The target is UPF0122 protein MCOL2_17517 from Listeria.

Target sequence: MIFTKVYSLKKQKAYITLYYLDDFSLGEIAEEFEVSRQAVYDNIKRTEESLENYENKLGMLEKYTRREDLLQKLSKILENEPFYDKNIDLLLKELKEID

Starting binder sequence: QSFARLLRENPEEGGMVLFRLWSAFMEPYDRAMARSRSREGRERVREEYRAARAKALKELGFRSVEEAKKALIEFLLSLLDRIAAAQ

Backbone model:
Amino acid sequence: MIFTKVYSLKKQKAYITLYYLDDFSLGEIAEEFEVSRQAVYDNIKRTEESLENYENKLGMLEKYTRREDLLQKLSKILENEPFYDKNIDLLLKELKEID
Amino acid sequence: QSFARLLRENPEEGGMVLFRLWSAFMEPYDRAMARSRSREGRERVREEYRAARAKALKELGFRSVEEAKKALIEFLLSLLDRIAAAQ
């Protein structure tokens, strides 16, 4: 259990770092680690879900108003970006509705 | 006030918003990378992505993409450590 937990965390950190810091695509991470693209995707998505669930469990209601303000500012800026698309707009709307 | 200052003053809320923003950036980027049939095509996609991202981050008040990346990755790794410790 302890060994498996440490190994899982180390892999999560490696994938998250390559993806968010080094701009590796899922396919490039898969090539680097000799695994399927689906395996990389599943790992990253589980990691992202864990981050979201942990933050939701903290119950940050007093920070909710500040989060809404940030989302409104981000939405306004992103509407003018060349690569802005409906996925970003939907994400911002979803974040505004989180309580 | 710029988002970068707000992030420094409120690292938990700012970190989550930055994470969601960056995740939203990566989704179309990864789709475009997966559709690219050559190394040259993938490099062009990456260049376009990085340019658009740099513009967005500058509008949010970051002095550089590297400043934003540092804030994001420190937040994500710290949060992962806290999740592991809570279990």

All structures and binding effects described here are computed predictions, not experimental results.

The first variant replaces E to F at position 12, in the binder's second helix, and K to R at position 55, in its third. The modelled interface is essentially unchanged. Binder F12 removes a like-charge pairing with target E55 and extends its packing from M60 to E55 and L58, without evident benefit. Binder R55, like the lysine, only grazes target E81. The starting binder remains the best design so far.

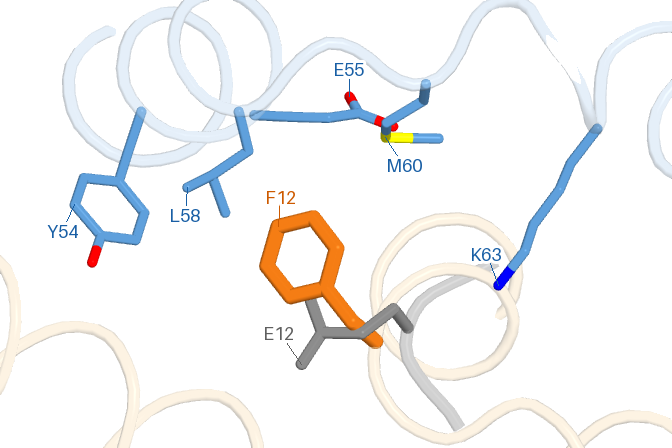
E to F at binder position 12, with the old side chain gray, the new one orange, and target E55, L58 and M60 blue. Only one of the repeated predictions is pictured each time, with dashes for its possible hydrogen bonds; a bond that most other predictions lack is treated as absent in the text.

With E to A at position 13 and S to A at position 23, both in the second helix, predicted affinity holds steady. The binder loses its packing from position 13 onto target K63 and most of that from position 23 onto target Y20, so both contacts seem dispensable. Neither replacement is kept.

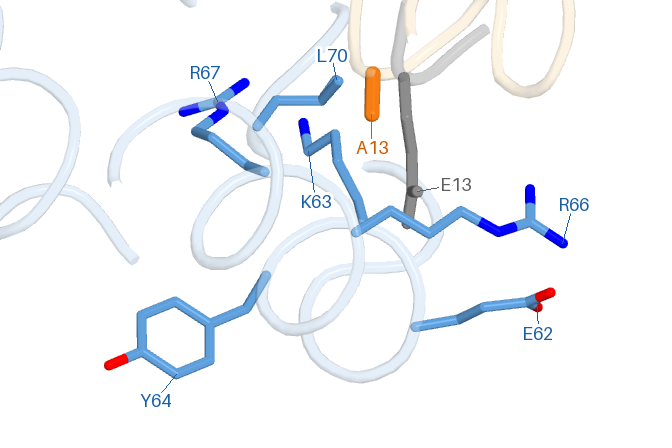
E to A at binder position 13, near target K63 and R67.

Next, E to R at position 13 accompanies I to L at position 73, in the fourth helix, and the predicted effect is negative. Binder R13 puts a positive charge beside target K63, while L73 leaves target I16 and T17 for L21. The binder's first helix also loses its packing on target L70. Either charge repulsion or the altered hydrophobic fit could be responsible, and the pair is dropped.

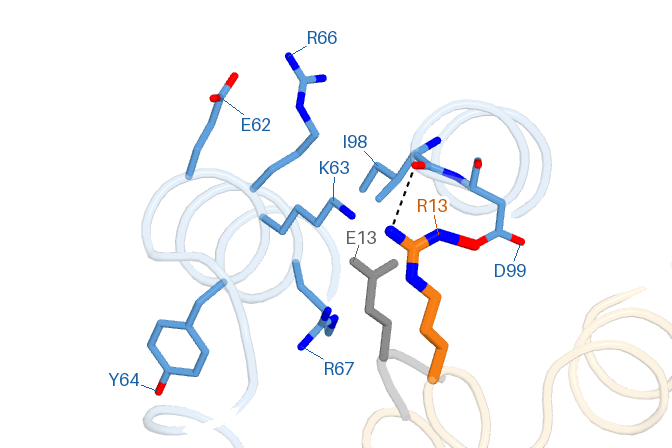
E to R at binder position 13, near target K63, R66 and R67.

Combining F to Q at position 3, in the first helix, with I to Y at position 83, in the fourth, has a neutral predicted effect. Binder Q3 gives up the contact with target L70. Binder Y83 still lies against target S50, L51 and Y54 and adds a hydrogen bond to S50. The pose shifts, gains and losses may cancel, and the variant is set aside.

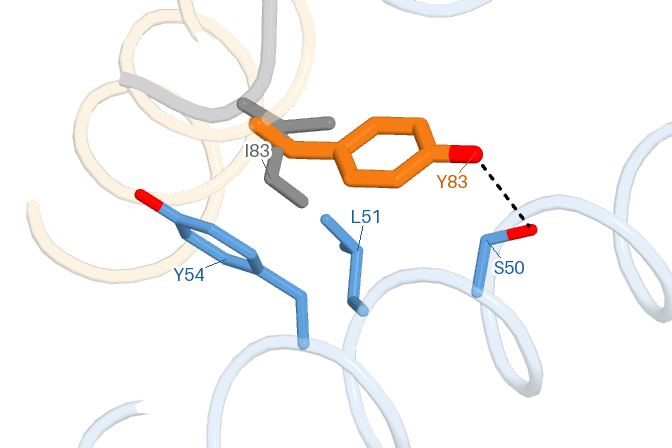
I to Y at binder position 83, with target S50, L51 and Y54.

When W to Y at position 22, in the second helix, is paired with D to W at position 81, in the fourth, the modelled interface deteriorates sharply. Binder Y22 rests on target Y20 as the tryptophan did, but W81 trades a salt bridge with target K13 for packing on L9. The lost charge pair is a plausible cause, although neither replacement is tested alone. Both are discarded.

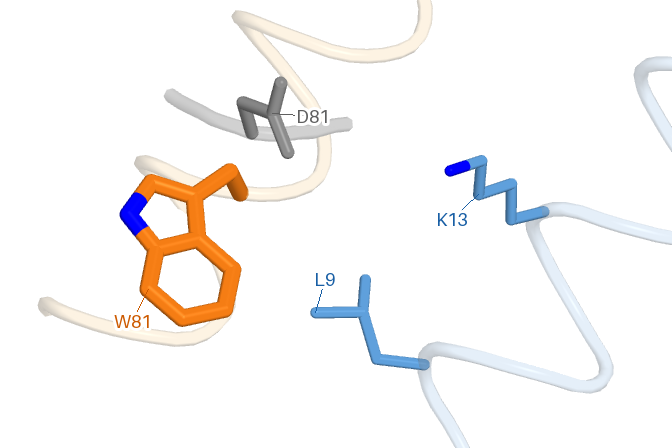
D to W at binder position 81, with target L9 and K13.

A to S at position 34, in the second helix, and Y to M at position 49, in the third, leave predicted affinity about the same. Both sites previously had only marginal contact. Now binder S34 hydrogen-bonds to target R37 and M49 packs against target D23 and F83, while contacts with target L70 and I77 disappear elsewhere. The starting binder stays in place.

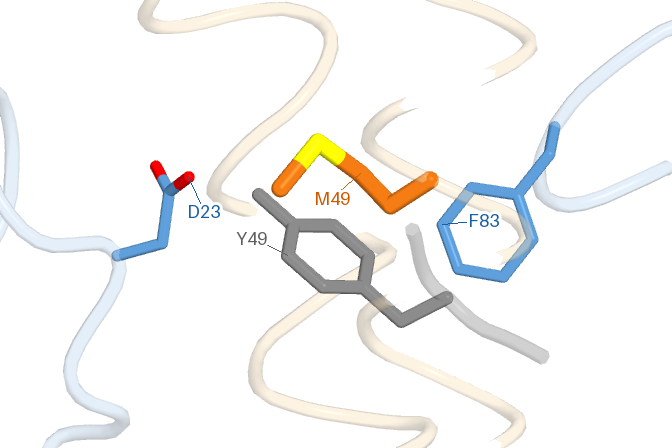
Y to M at binder position 49, with target D23 and F83.

The next variant makes two replacements in the second helix, F to L at position 19 and W to M at position 22. Predicted affinity increases. Both binder residues still pack on target Y20, and L19 keeps target E48 while letting go of L51. Binder S23 and D30 gain hydrogen bonds to target K45 and Y19, respectively, though D30 loses its salt bridge to R37. Smaller nonpolar side chains may let the helix settle more comfortably around target Y20. The pair is carried forward as the best design so far.

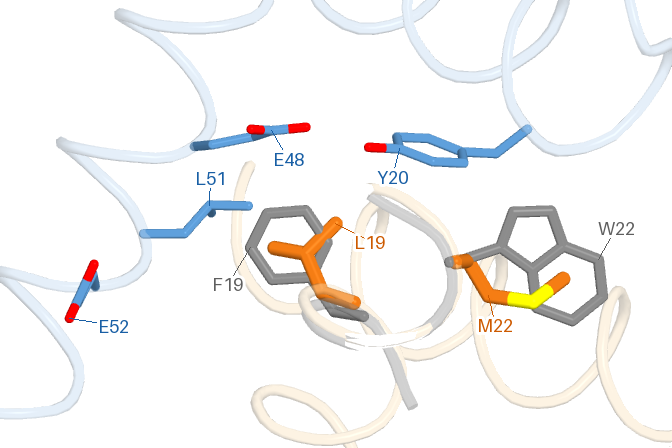
F to L at binder position 19 and W to M at position 22, with target Y20, E48 and L51.

On this background, E to I at position 13 and E to W at position 48, in the third helix, make no appreciable predicted difference. Binder I13 keeps contact with target R67 but loses K63, and position 48 has no lasting partner in this comparison. The extra hydrophobic surface apparently finds little to cover, and it is not retained.

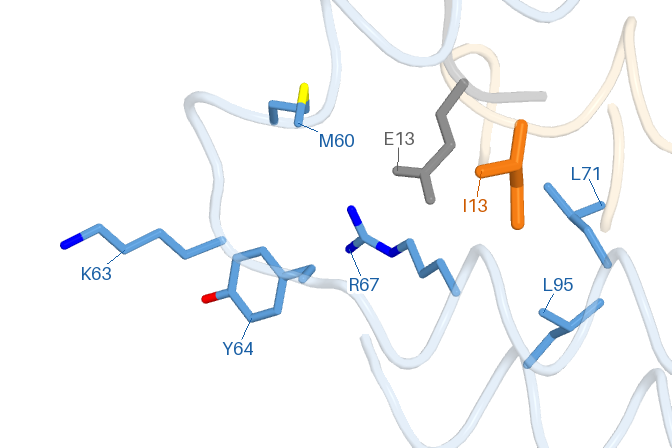
E to I at binder position 13, near target K63 and R67.

With L to M at position 76 and R to I at position 82, both in the fourth helix, the modelled interface improves. Binder L76 was packing only on target I16, whereas the longer, flexible methionine also reaches Y20 and L51. Binder I82 lies against target Y54, which the arginine merely brushed. Both changes plausibly fill out this hydrophobic face, though their contributions cannot be separated. They join L19 and M22 in the best design so far.

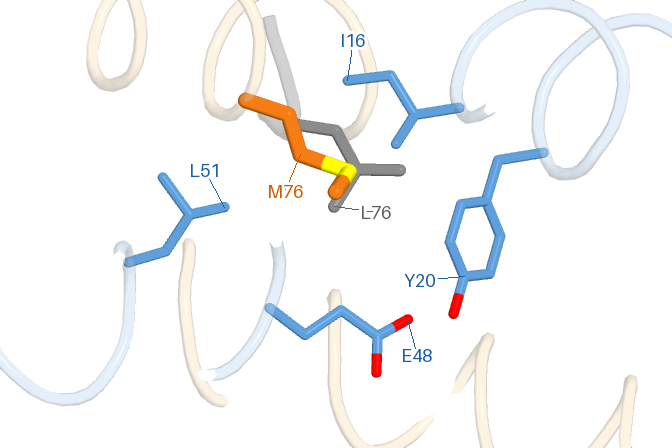
L to M at binder position 76, with target I16, Y20 and L51.

E to R at position 12 and M to R at position 26, both in the second helix, leave the modelled interface no better or worse. Binder R12 exchanges packing on target M60 for a salt bridge with E55. Binder R26 preserves the packing on target Y19 and Y20 and adds hydrogen bonds to the backbone of Y19 and F24, but binder D30 loses its bond to the backbone of target L26. Neither arginine is adopted.

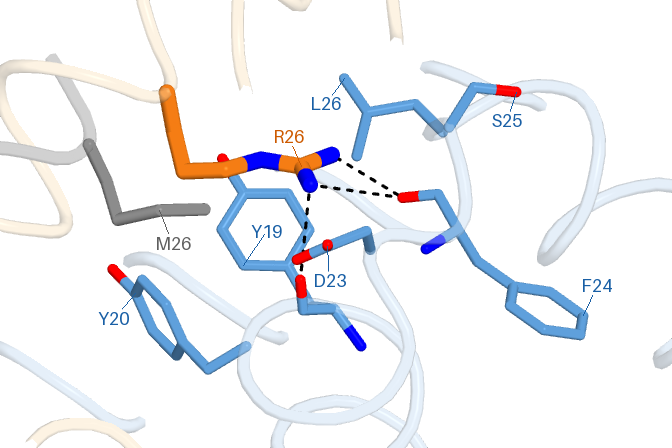
M to R at binder position 26, with target Y19, Y20 and F24.

E to R at position 12 returns with S to A at position 36, in a binder loop, and the predicted effect is neutral. This time binder R12 lies against the like-charged target K63, suggesting that it has no firmly preferred partner. Position 36 stays clear of the target, and the best design so far stands.

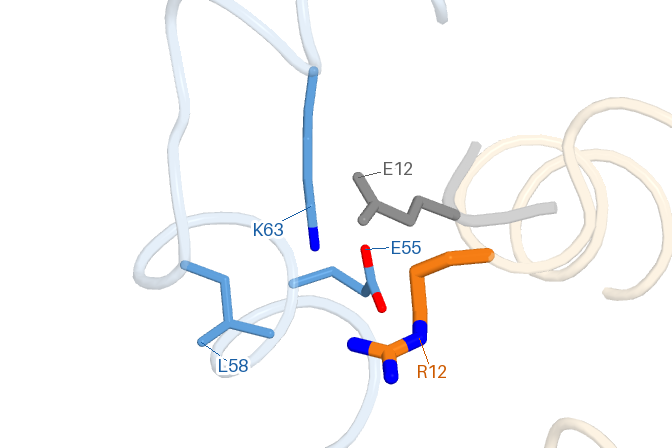
E to R at binder position 12, with the old binder overlaid on the new pose near target E55 and K63.

Predicted affinity is likewise unmoved by S to A at position 23 with A to E at position 34. Binder A23 swaps the hydrogen bond to target K45 for packing on Y20, and E34 turns a glancing contact with target R37 into a salt bridge. One polar interaction may simply offset the other. The variant is not kept.

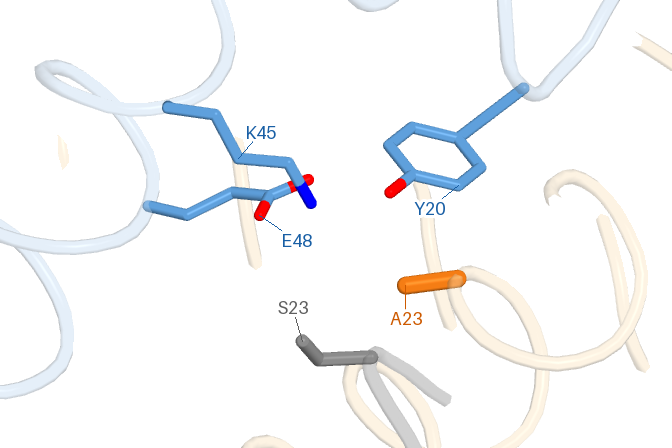
S to A at binder position 23, with target Y20 and K45.

Bringing together E to R at position 12 and A to E at position 34 produces no real change in predicted affinity. Binder R12 leaves target M60 to pair with E55, and binder E34 pairs with target R37. Salt bridges can repay little more than the cost of stripping water from their charges, which may be the case here. Neither replacement goes forward.

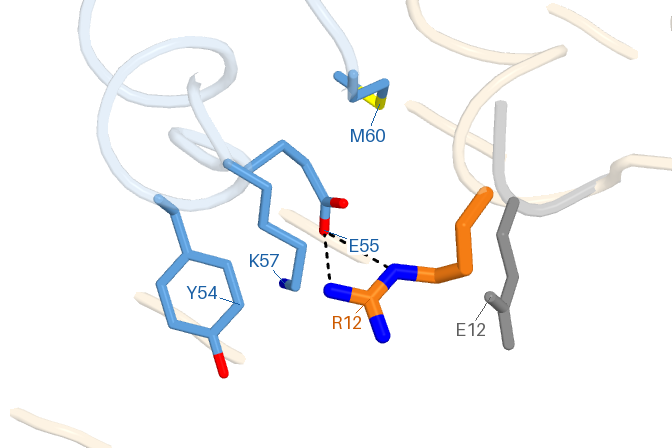
E to R at binder position 12, with target E55 and M60.

For Q to S at position 1, the binder's N-terminus, and L to R at position 79, in the fourth helix, the predicted effect is negligible. The backbone of binder S1 hydrogen-bonds to target K73. Binder R79 forms a salt bridge with target E55 and still packs on L51 and Y54, its long aliphatic stem presumably standing in for leucine. The best design so far is unchanged.

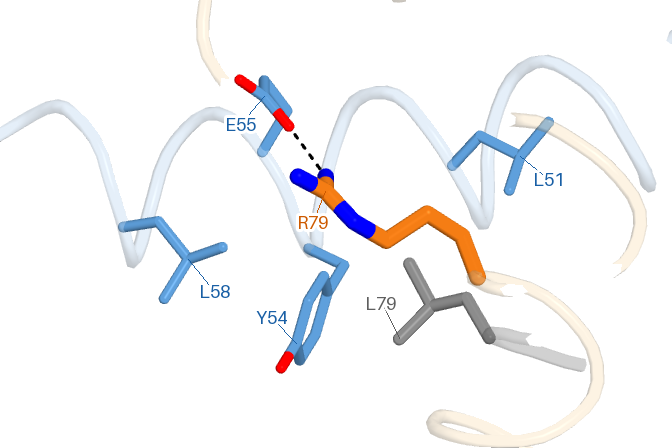
L to R at binder position 79, with target L51, Y54 and E55.

Another variant combines M to W at position 22 with M to R at position 26, and predicted affinity decreases. Binder W22 still meets target Y20 and R26 repeats its backbone hydrogen bonds, but the pose shifts and binder F25 loses target L78. Since R26 was tolerated alongside M22, the bulky tryptophan is the likelier cause, perhaps by crowding the area around target Y20. Both methionines stay.

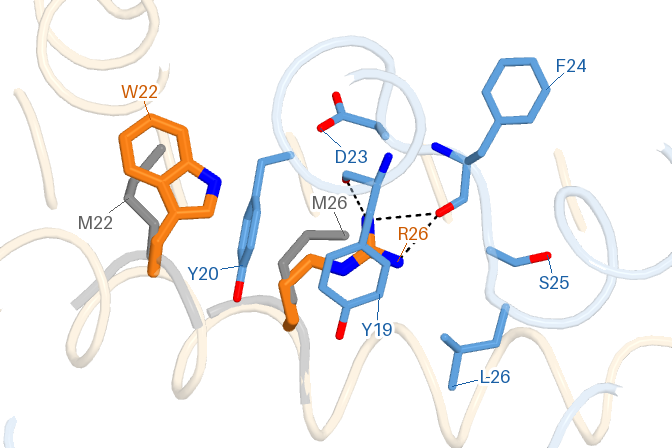
M to W at binder position 22 and M to R at position 26, with the old binder overlaid on the new pose near target Y19, Y20 and F24.

F to H at position 75 and M to I at position 76 alter neighbors in the fourth helix, and the modelled interface deteriorates. Binder H75, like the phenylalanine, hardly reaches target E55. Binder I76 holds target I16 and L51 but not Y20, consistent with a need for methionine's length, although the histidine may also contribute. The pair is dropped.

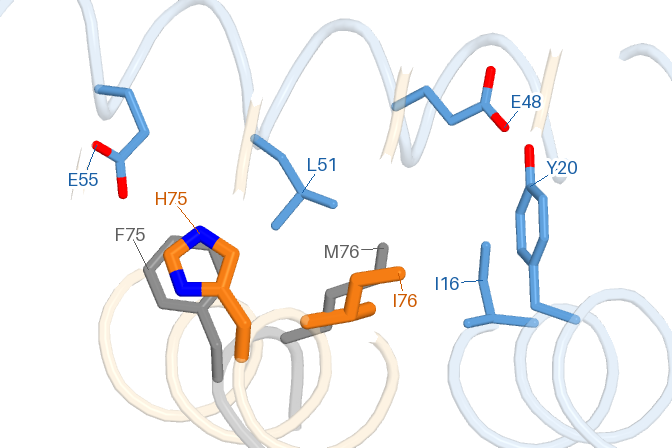
F to H at binder position 75 and M to I at position 76, with target I16, Y20, L51 and E55.

The predicted effect of F to A at position 75 with Q to P at position 87, the binder's C-terminus, is negative. Faint contacts with target E55 and K5 vanish, as does the packing of binder E13 on target K63, but these losses explain little. Both variants lacking binder F75 fare worse, so its ring may support the binder's own fold. Neither replacement is retained.

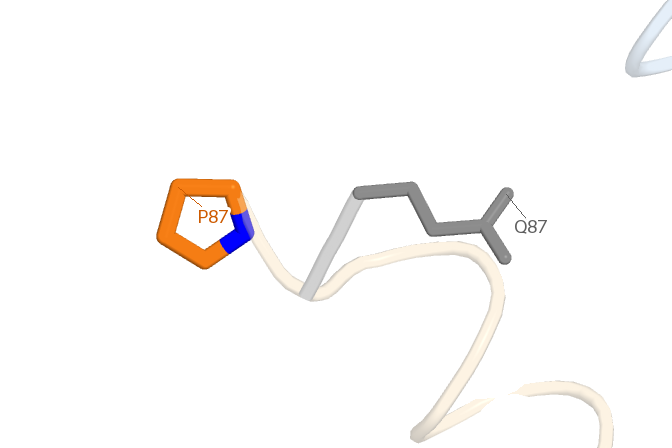
Q to P at binder position 87, with the old binder overlaid on the new pose and no target residue close enough to draw.

With M to K at position 33, in the second helix, and K to N at position 55, in the third, predicted affinity decreases. Binder K33 stays on target S25 and gains a salt bridge with E28, but the shorter N55 no longer reaches target Y84. The pose shifts, and binder F25 and L80 lose target L78 and Q12, respectively. The lost packing may outweigh the new charge pair, and the variant is discarded.

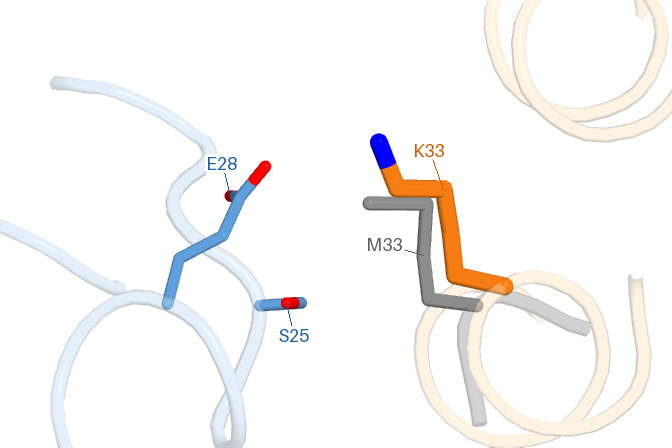
M to K at binder position 33, with target S25 and E28.

The best design overall carries F to L at position 19, W to M at position 22, L to M at position 76 and R to I at position 82. Its predicted affinity is far higher than that of the starting binder, and its interface is modelled with confidence.

Final binder sequence: QSFARLLRENPEEGGMVLLRLMSAFMEPYDRAMARSRSREGRERVREEYRAARAKALKELGFRSVEEAKKALIEFMLSLLDIIAAAQ

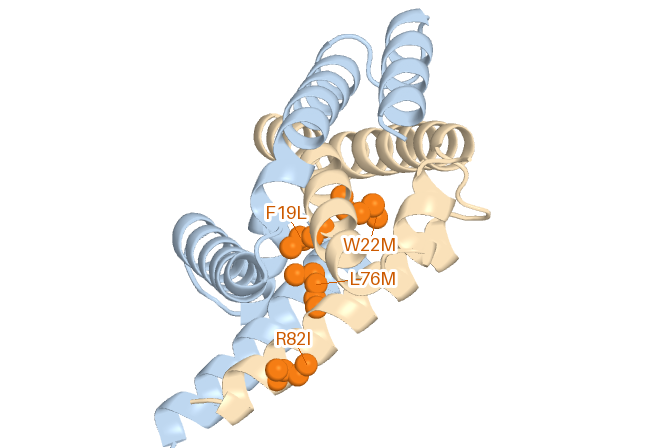
The final complex, with the target pale blue, the binder pale orange, and side chains that differ from the start as orange spheres.

For this target, the predictions favor close hydrophobic packing from the binder's second and fourth helices. Around target Y20, they prefer moderately sized nonpolar side chains, L19 and M22, to the original aromatic pair, together with an M76 long enough to span target I16, Y20 and L51. Binder I73, L77, L80, I82 and I83 extend this surface along target I16, L51 and Y54, while L21 and F25 cover target L71, L74 and L78. Polar contacts complete the model: binder D81 pairs with target K13, R20 with target E52 and E68, and R50, R53 and K69 with target D23, although of these only D81 is ever replaced.

Added salt bridges from binder positions 12, 34 and 79 bring no predicted gain. The changes to avoid, each seen only alongside another replacement, are a large aromatic at position 22 or 81, a shorter side chain at 76, and removal of F75. The predictions also disfavor R13 with L73 and K33 with N55.